# Minibinder mutations against a bacterial glutathione peroxidase

Target, a bacterial glutathione peroxidase: MTLYDIPLQTLTGEPTTLGELSGKAVLIVNVASKCGLTNQYLGLEAIHERYAERGFAVVGFPCNQFGGQEPGSAEEIQTFCSTSYGVTFPMMAKVEVNGPGRHPLYTELVTTADAAGEAGDIQWNFEKFLLDPAGKAVARFRPTTTPEDAAVIAAIEAALPA

Starting binder: SMSVEELRRLAKEIIDEHERRHGPSNLVQILSNALPDDQLKPDFVRFLMTQVKDPDEKELLERILKVAEEIQRVKEAQ

A model of the two together, with the target as the first chain:
């Protein structure tokens, strides 16, 4: 089983998988609307738009596990993202990213090491995983690293399909 | 006892004093963005403390943590 085969639901509840994005580099981010880092939505949207025609997408996973900062319904989350930050990238149904109820995708993702060589649990809202066009996790960025950080941009550029 | 709003104002004064002494930084921006709507939660501040190495930033976060814990305590009493 690859990351592409793991069942997902869109924010509106429709079944899907990351296989819909096969052939693209993908940045997976756990997100929240009531977090001190929530303005990162602006940078996430910017890189999504910047790289879309070169085979890249951002995918957001709402998560309420860090400070209870995503308590809203799917409708409330969708309205917030679109009206407050103009988000156009795919948003998935709310998930858990740590603990015994962790979504199977995050069970696989957390084995990815960051630049310091450390894997493990998600540390806070806005942790980022970059998948290459074959769906392999190739980089992990901790929450305070912004979407437009030079390291993130360099990793995206290296991962873009030929 | 201080209200949530008075505590937010105290946190803002602490952040602003640090910025006046040390200049703008990513940490100052993060804290300023988190201050509205009670986003300066103690567990978020503790997470930030694991991310910084500068002694002046550690001191800032220690002061902010005390305020964040008091905000949480006041809100839980309501």
């Amino acid at each position: 089983m690859t990351l592409y085969d793991i069942p997902l639901q869109t924010l509106t509840g429709e079944p899907t998988t990351l296989g819909e994005l096969s052939g693209k580099a993908v940045l997976i981010v756990n997100v929240a609307s009531k977090c001190g880092l929530t303005n990162q939505y602006l940078g996430l949207e910017a890189i999504h738009e910047r790289y879309a025609e070169r085979g890249f997408a951002v995918v957001g996973f709402p998560c309420n596990q860090f400070g209870g900062q995503e308590p809203g319904s799917a409708e409330e989350i969708q309205t917030f993202c679109s009206t407050s930050y103009g988000v156009t990238f795919p948003m998935m149904a709310k998930v858990e990213v740590n603990g015994p109820g962790r979504h199977p995708l995050y069970t696989e993702l957390v084995t990815t090491a960051d630049a310091a060589g450390e894997a493990g649990d998600i540390q806070w809202n806005f942790e980022k995983f970059l998948l290459d066009p074959a769906g392999k996790a190739v980089a992990r960025f901790r929450p305070t690293t912004t979407p437009e950080d030079a390291a993130v941009i360099a990793a995206i550029e290296a991962a873009l399909p030929a | 006892s201080m209200s949530v709003e008075e505590l937010r104002r105290l946190a803002k004064e602490i952040i602003d004093e640090h910025e006046r002494r040390h200049g703008p930084s990513n940490l100052v921006q993060i804290l300023s963005n988190a201050l509205p709507d009670d986003q300066l939660k103690p567990d978020f501040v503790r997470f930030l403390m694991t991310q910084v190495k500068d002694p002046d930033e550690k001191e800032l976060l220690e002061r902010i943590l005390k305020v964040a814990e008091e905000i949480q305590r006041v809100k839980e009493a309501q």

All structures and binding changes described here were predicted by computation, and none was observed in an experiment.

## Helix 2, helix 3 and the loop between them

Step 1 evaluated I to S at binder position 30, and the result was predicted to bind more loosely than the starting design. On helix 2 of the binder, I30 had rested against target L37 and T144. With serine there, the binder could not be placed reliably. A small polar side chain probably could not cover the nonpolar surface that isoleucine had reached. The starting binder remained the working design.

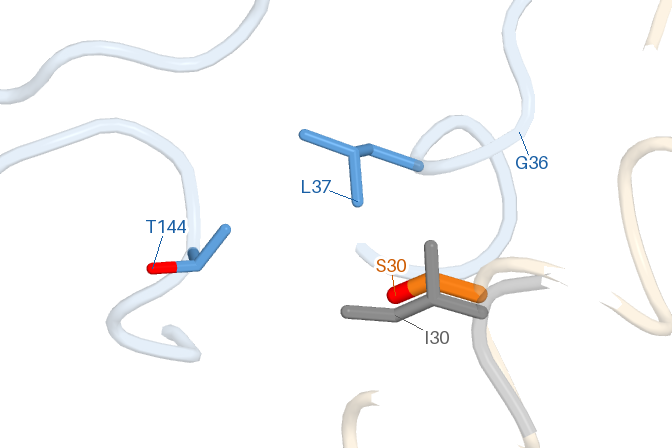
I to S at binder position 30, with the old side chain in gray, the new one in orange, and target G36, L37 and T144 in blue. Here and below, any dashes link polar atoms that lie close in one sampled model; the text goes by what most predictions agree on, which may be fewer bonds.

When step 2 applied K to D at position 41 and D to E at position 43, predicted binding stayed about flat. In the binder's loop, K41 had grazed target G67 and Q69, while D41 grazed only G67. On helix 3, E43 lay against target W124 as D43 had done. The light loop contacts and the conservative exchange of acids may explain why so little changed. Neither mutation was kept.

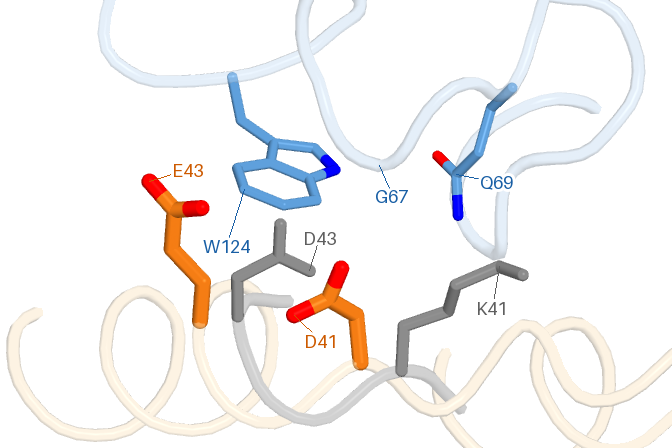
K to D at binder position 41 and D to E at position 43, with target G67, Q69 and W124.

Where step 3 made K to N at position 41 and F to S at position 47, modelled affinity fell sharply. The ring of binder F47, on helix 3, had nestled against target Q123, W124, P143 and T144, whereas binder K41 had only brushed the surface. The variant had no dependable bound structure. Loss of the ring seemed the likelier cause, although the mutations were not separated, and both were dropped.

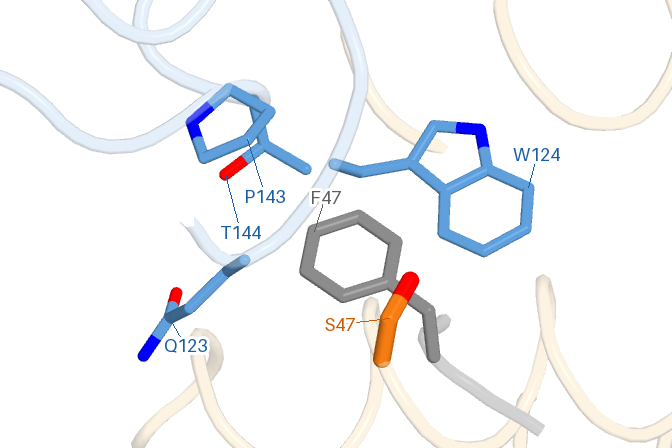
F to S at binder position 47, with target Q123, W124, P143 and T144.

Step 4 compared the working design with a variant carrying K to E at position 41 and F to Y at position 44, and the better predicted binder by far was the working design. Binder F44, on helix 3, had sat against target G36, L37 and W124, while binder K41 was peripheral. The variant's placement was uncertain. Tyrosine's hydroxyl may have lacked room or a hydrogen-bond partner in this largely nonpolar patch, but a contribution from binder E41 could not be excluded.

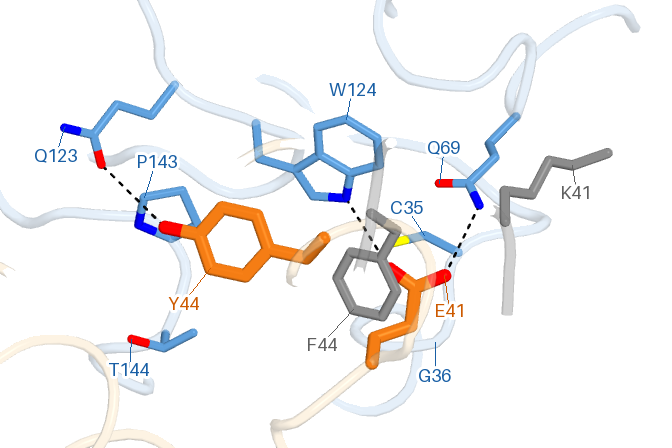
K to E at binder position 41 and F to Y at position 44, with target residues including G36, Q69 and W124.

## The loop and its neighbors near target C35

In step 5, Q to R at position 39 gave a predicted gain in affinity. Binder Q39 had leaned on target K34 and hydrogen-bonded to target Q69 and the backbone of K34 and C35. Arginine in this loop position instead lay along target C35 and T38 and hydrogen-bonded to target Y85. Elsewhere, binder A34 settled against target G36, and binder F47 lost contact with target T144. Arginine's long chain and hydrogen-bonding tip plausibly gave it a reach that glutamine lacked. R39 entered the working design.

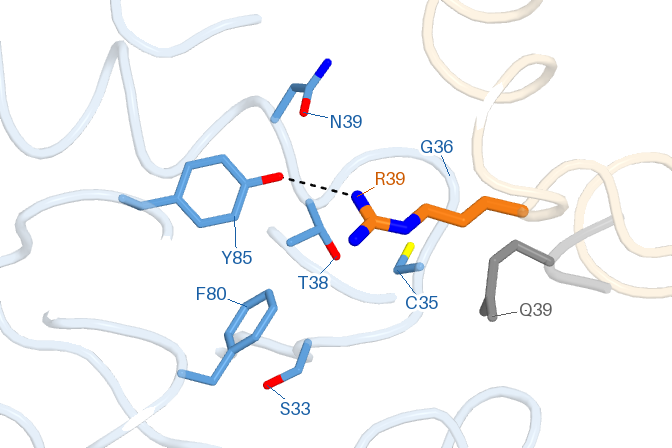
Q to R at binder position 39, with target residues including C35, T38 and Y85.

In step 6, P to R at position 36 was predicted to strengthen binding. The proline, in binder helix 2, had made no lasting contact with the target, and the arginine only skimmed target N39. So faint a contact did not explain the gain, though replacing proline might have eased a constraint on the backbone near the loop. The working design now carried both R36 and R39.

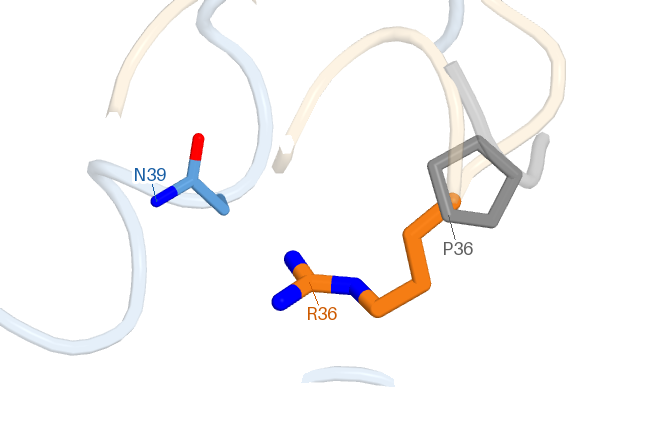
P to R at binder position 36, with target N39.

Step 7 evaluated R to T at position 39 with F to M at position 44, and the variant was predicted to bind far more loosely than the working design. Binder R39 had stretched across target K34, C35 and T38, hydrogen-bonding to target Y85 and the S33 backbone. Binder F44 had covered target G36, L37 and W124. No trustworthy complex emerged for the variant. Threonine lacks arginine's reach and methionine lacks a flat, rigid ring, so either could have been responsible. The pair was discarded.

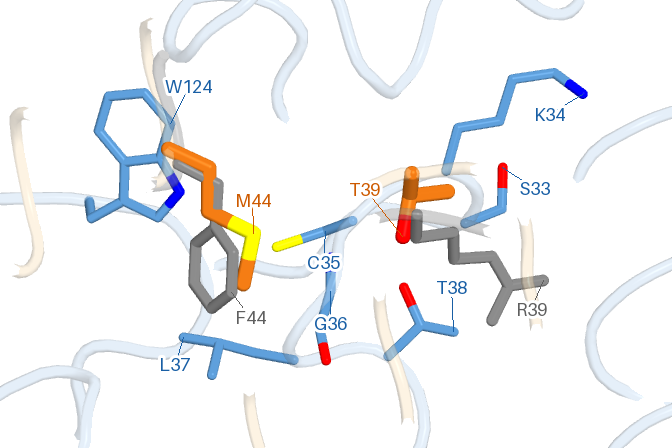
R to T at binder position 39 and F to M at position 44, with target S33 through T38 and W124.

## Helix positions facing target T144, Q123 and G36

When step 8 applied L to S at position 48, predicted binding went down steeply. Binder L48, on helix 3, had made only glancing contact with target T144, yet the serine variant had no well-defined position on the target. That contact hardly accounted for the size of the loss. Leucine may instead have helped hold the binder's helices together, supporting its F44 and F47. L48 was retained.

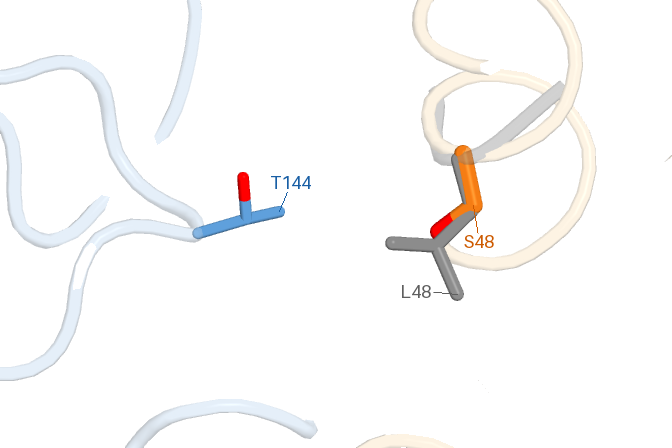
L to S at binder position 48, with the variant overlaid on the earlier design's pose beside target T144.

Where step 9 made A to M at position 34 and Q to L at position 51, computed affinity dropped a long way. Binder A34, on helix 2, had fitted against target G36, and binder Q51, on helix 3, had just reached target Q123. The new contacts could not be established. Methionine may have been too bulky for the close approach to glycine, though the loss of a polar side chain at position 51 could also have mattered. Neither mutation went forward.

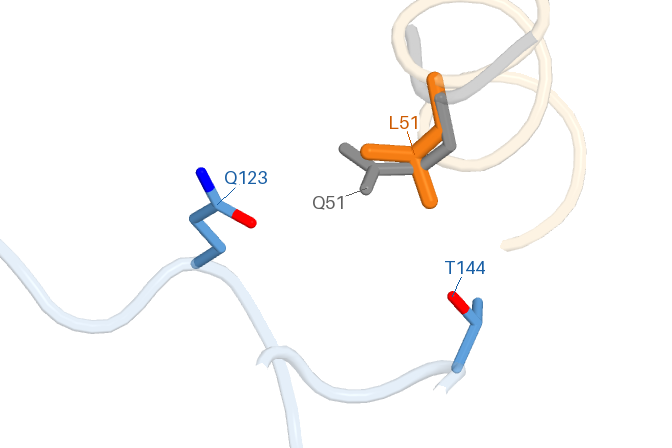
Q to L at binder position 51, overlaid on the earlier design's pose with target Q123 and T144.

Step 10 set A to H at position 34 against the working design, and the working design was much the better predicted binder. The binder's alanine methyl group had met target G36, whereas histidine left the binding arrangement unresolved. Glycine has no side chain, so a partner can come very close to its backbone. This single mutation supported the inference that there was little spare room, and A34 stayed.

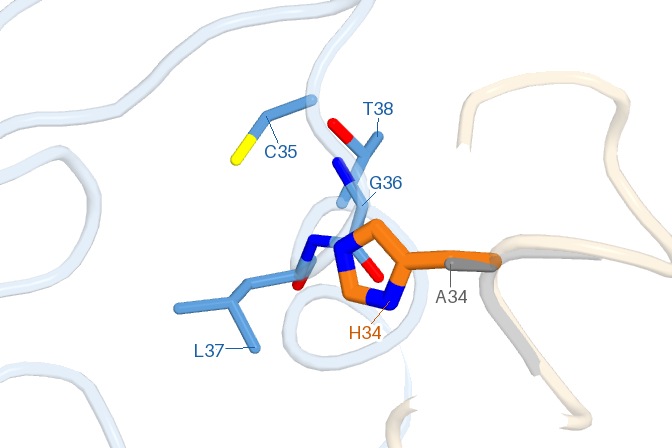
A to H at binder position 34, overlaid on the earlier design's pose with target C35, G36, L37 and T38.

## Helix 4 and the loop beside target K34

In step 11, R to E at position 63 gave roughly equal predicted affinity. Neither side chain, on binder helix 4, made sustained contact with the target, which probably explained why reversing the charge mattered so little. The working design kept R63.

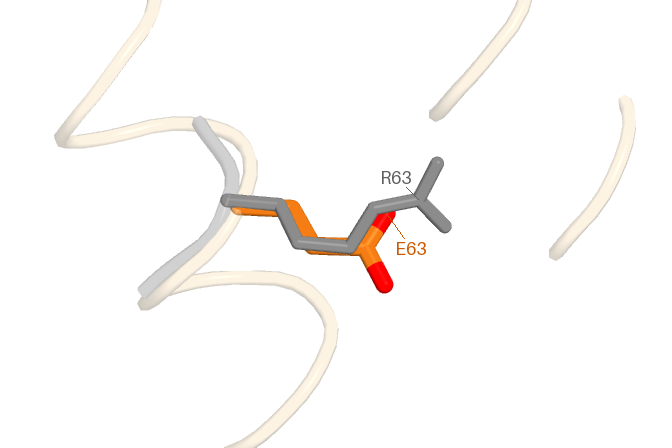
R to E at binder position 63, with no target residue near enough to be drawn.

In step 12, K to Y at position 41 was predicted to leave binding essentially unchanged. In the working design, binder K41 now hydrogen-bonded to the backbone of target K34. Y41 preserved that bond and added contact with target Q69, but binder R39 lost its contact with target T38 and its hydrogen bond to target Y85. The gain and losses within the loop may have offset each other. The mutation was not adopted.

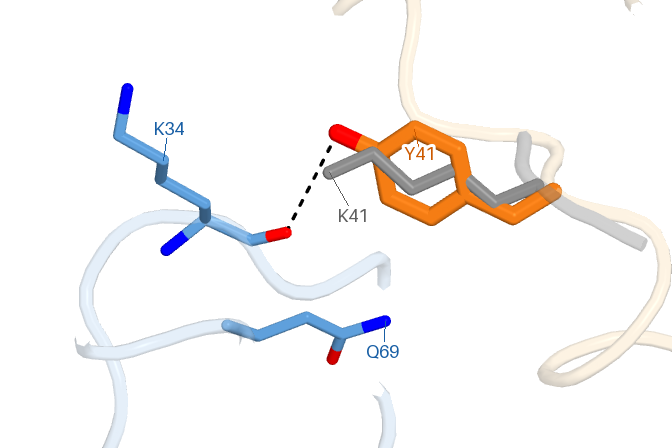
K to Y at binder position 41, with target K34 and Q69.

## The surfaces around target W124 and C35

Step 13 evaluated F to H at position 44, and the result was a far looser predicted binder than the working design. Binder F44 had bridged target G36, L37 and W124, and no convincing fit was found with histidine. Its ring is smaller and more polar, which suggested that aromatic character alone was insufficient for this patch. Unlike the earlier changes at position 44, this one came alone, so the loss could be assigned to it. F44 remained.

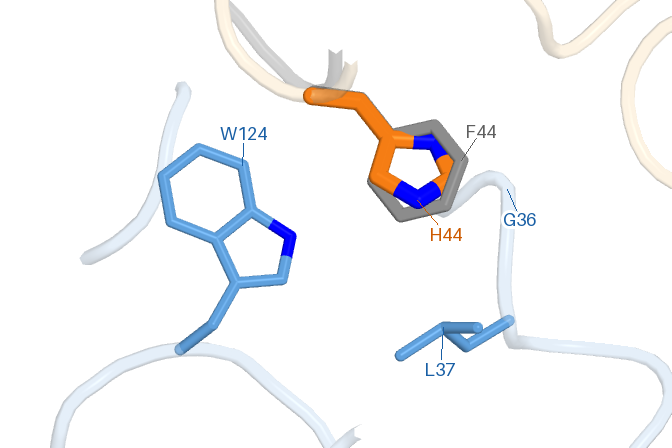
F to H at binder position 44, overlaid on the earlier design's pose with target G36, L37 and W124.

When step 14 applied R to E at position 36 and R to Q at position 39, modelled binding held about level. Binder E36 lost the arginine's slight touch on target N39. Binder Q39 still lay against target K34 and C35, but gave up the contact with T38 and the hydrogen bonds to Y85 and the S33 backbone. Meanwhile, binder D43 gained a hydrogen bond to target Q69, which may have compensated. The two arginines thus appeared replaceable in this combination, although the working design kept both.

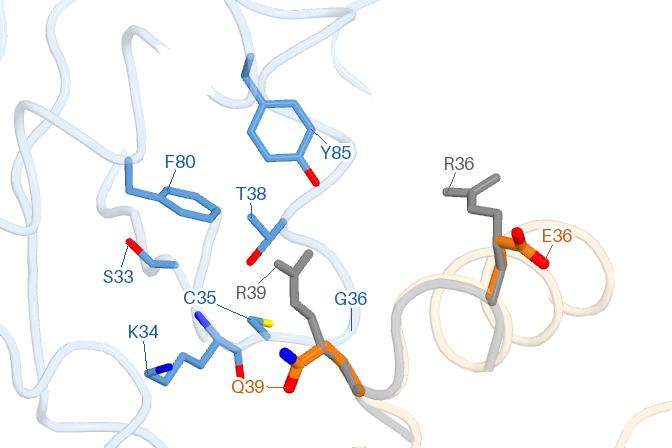
R to E at binder position 36 and R to Q at position 39, with target residues including K34, C35 and Y85.

Where step 15 made D to V at position 43 and F to V at position 47, expected affinity fell heavily. Binder D43 had flanked target W124, and binder F47 had spanned target Q123, W124 and P143. The variant's contacts were too uncertain to read. Short, branched valine could hardly cover the same area as a ring, and it also suits helices rather poorly. The outcome resembled step 3, but again the change at position 47 was not isolated. Both mutations were set aside.

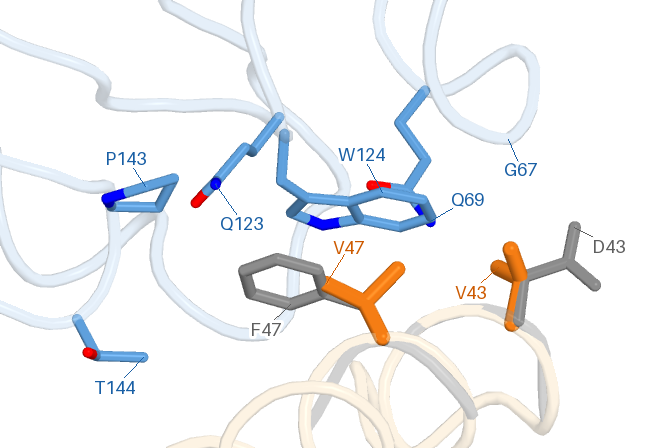
D to V at binder position 43 and F to V at position 47, overlaid on the earlier design's pose with target residues including Q69, Q123, W124 and P143.

Step 16 compared the working design with a variant carrying R to Q at position 39 and F to Y at position 47, and the better predicted binder was the variant. Binder Y47 kept the ring contacts with target Q123, W124 and P143 and added a hydrogen bond to Q123. Binder Q39 stayed against target K34 and C35, without arginine's hydrogen bonds or its contact with target T38.

Tyrosine plausibly suited this site because it could preserve the packing while engaging a nearby polar group. Binder Q39 had brought no clear predicted gain in step 14, which pointed toward Y47, but that variant also differed at position 36, so the credit remained uncertain. Both mutations entered the working design.

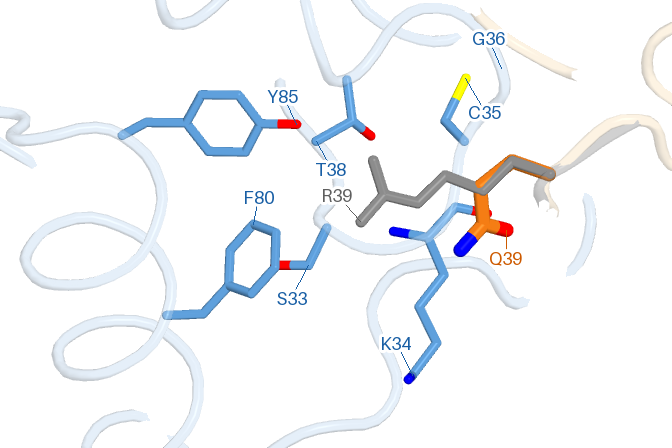
R to Q at binder position 39, with target residues including S33, K34, C35, T38 and Y85.

In step 17, L to R at position 48 with Q to D at position 51 gave a large predicted loss of affinity. On binder helix 3, L48 and Q51 had lightly touched target T144 and Q123, respectively, and the variant could not be positioned with any certainty. Those slight contacts did not explain the loss. As in step 8, removing leucine may have disturbed the binder's own packing, although D51 could have contributed. The working design was left as it was.

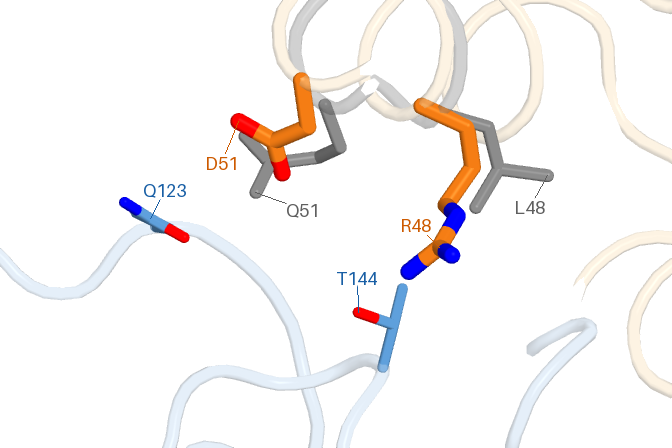
L to R at binder position 48 and Q to D at position 51, overlaid on the earlier design's pose with target Q123 and T144.

## The whole interface

The best design overall came from step 16: SMSVEELRRLAKEIIDEHERRHGPSNLVQILSNALRDDQLKPDFVRYLMTQVKDPDEKELLERILKVAEEIQRVKEAQ

It was predicted to bind far better than the starting binder, and its interface was modelled with confidence. Because position 39 had returned to glutamine, it differed from the start only by P to R at position 36 and F to Y at position 47.

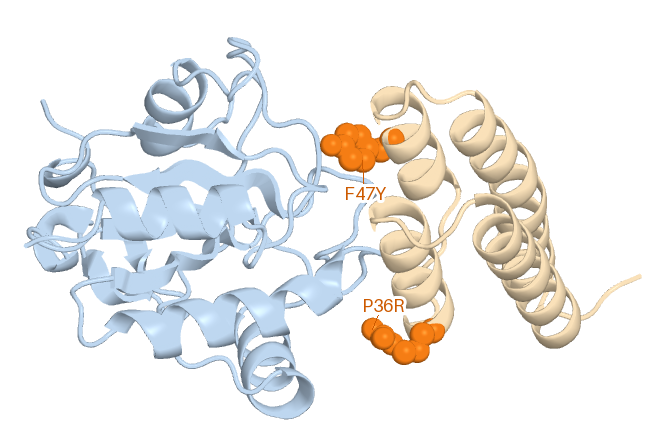
The whole final complex, with the target in pale blue, the binder in pale orange, and side chains that differ from the start as orange spheres.

The predictions favored a hydrophobic center, with binder I30 against target L37 and T144 and binder F44 against target G36, L37 and W124. Beside it, they favored a small alanine at binder position 34 and an aromatic ring at position 47, where the best design's tyrosine also hydrogen-bonded to target Q123. Leucine was preferred at binder position 48, and arginine over proline at 36, though target contacts explained neither preference.

The surrounding contacts were largely polar. Binder N26 and K41 hydrogen-bonded to the target backbone at T144 and K34, respectively, binder D43 hydrogen-bonded to target Q69, and binder N33 rested against target N39. Depending on the accompanying mutations, the predictions accepted Q or R at binder position 39, K, D or Y at 41, and D or E at 43.

They disfavored serine at binder positions 30 and 48 and histidine at 34 and 44. On the weaker evidence of paired mutations, they also argued against methionine at 34, tyrosine or methionine at 44, small side chains at 47 and arginine at 48.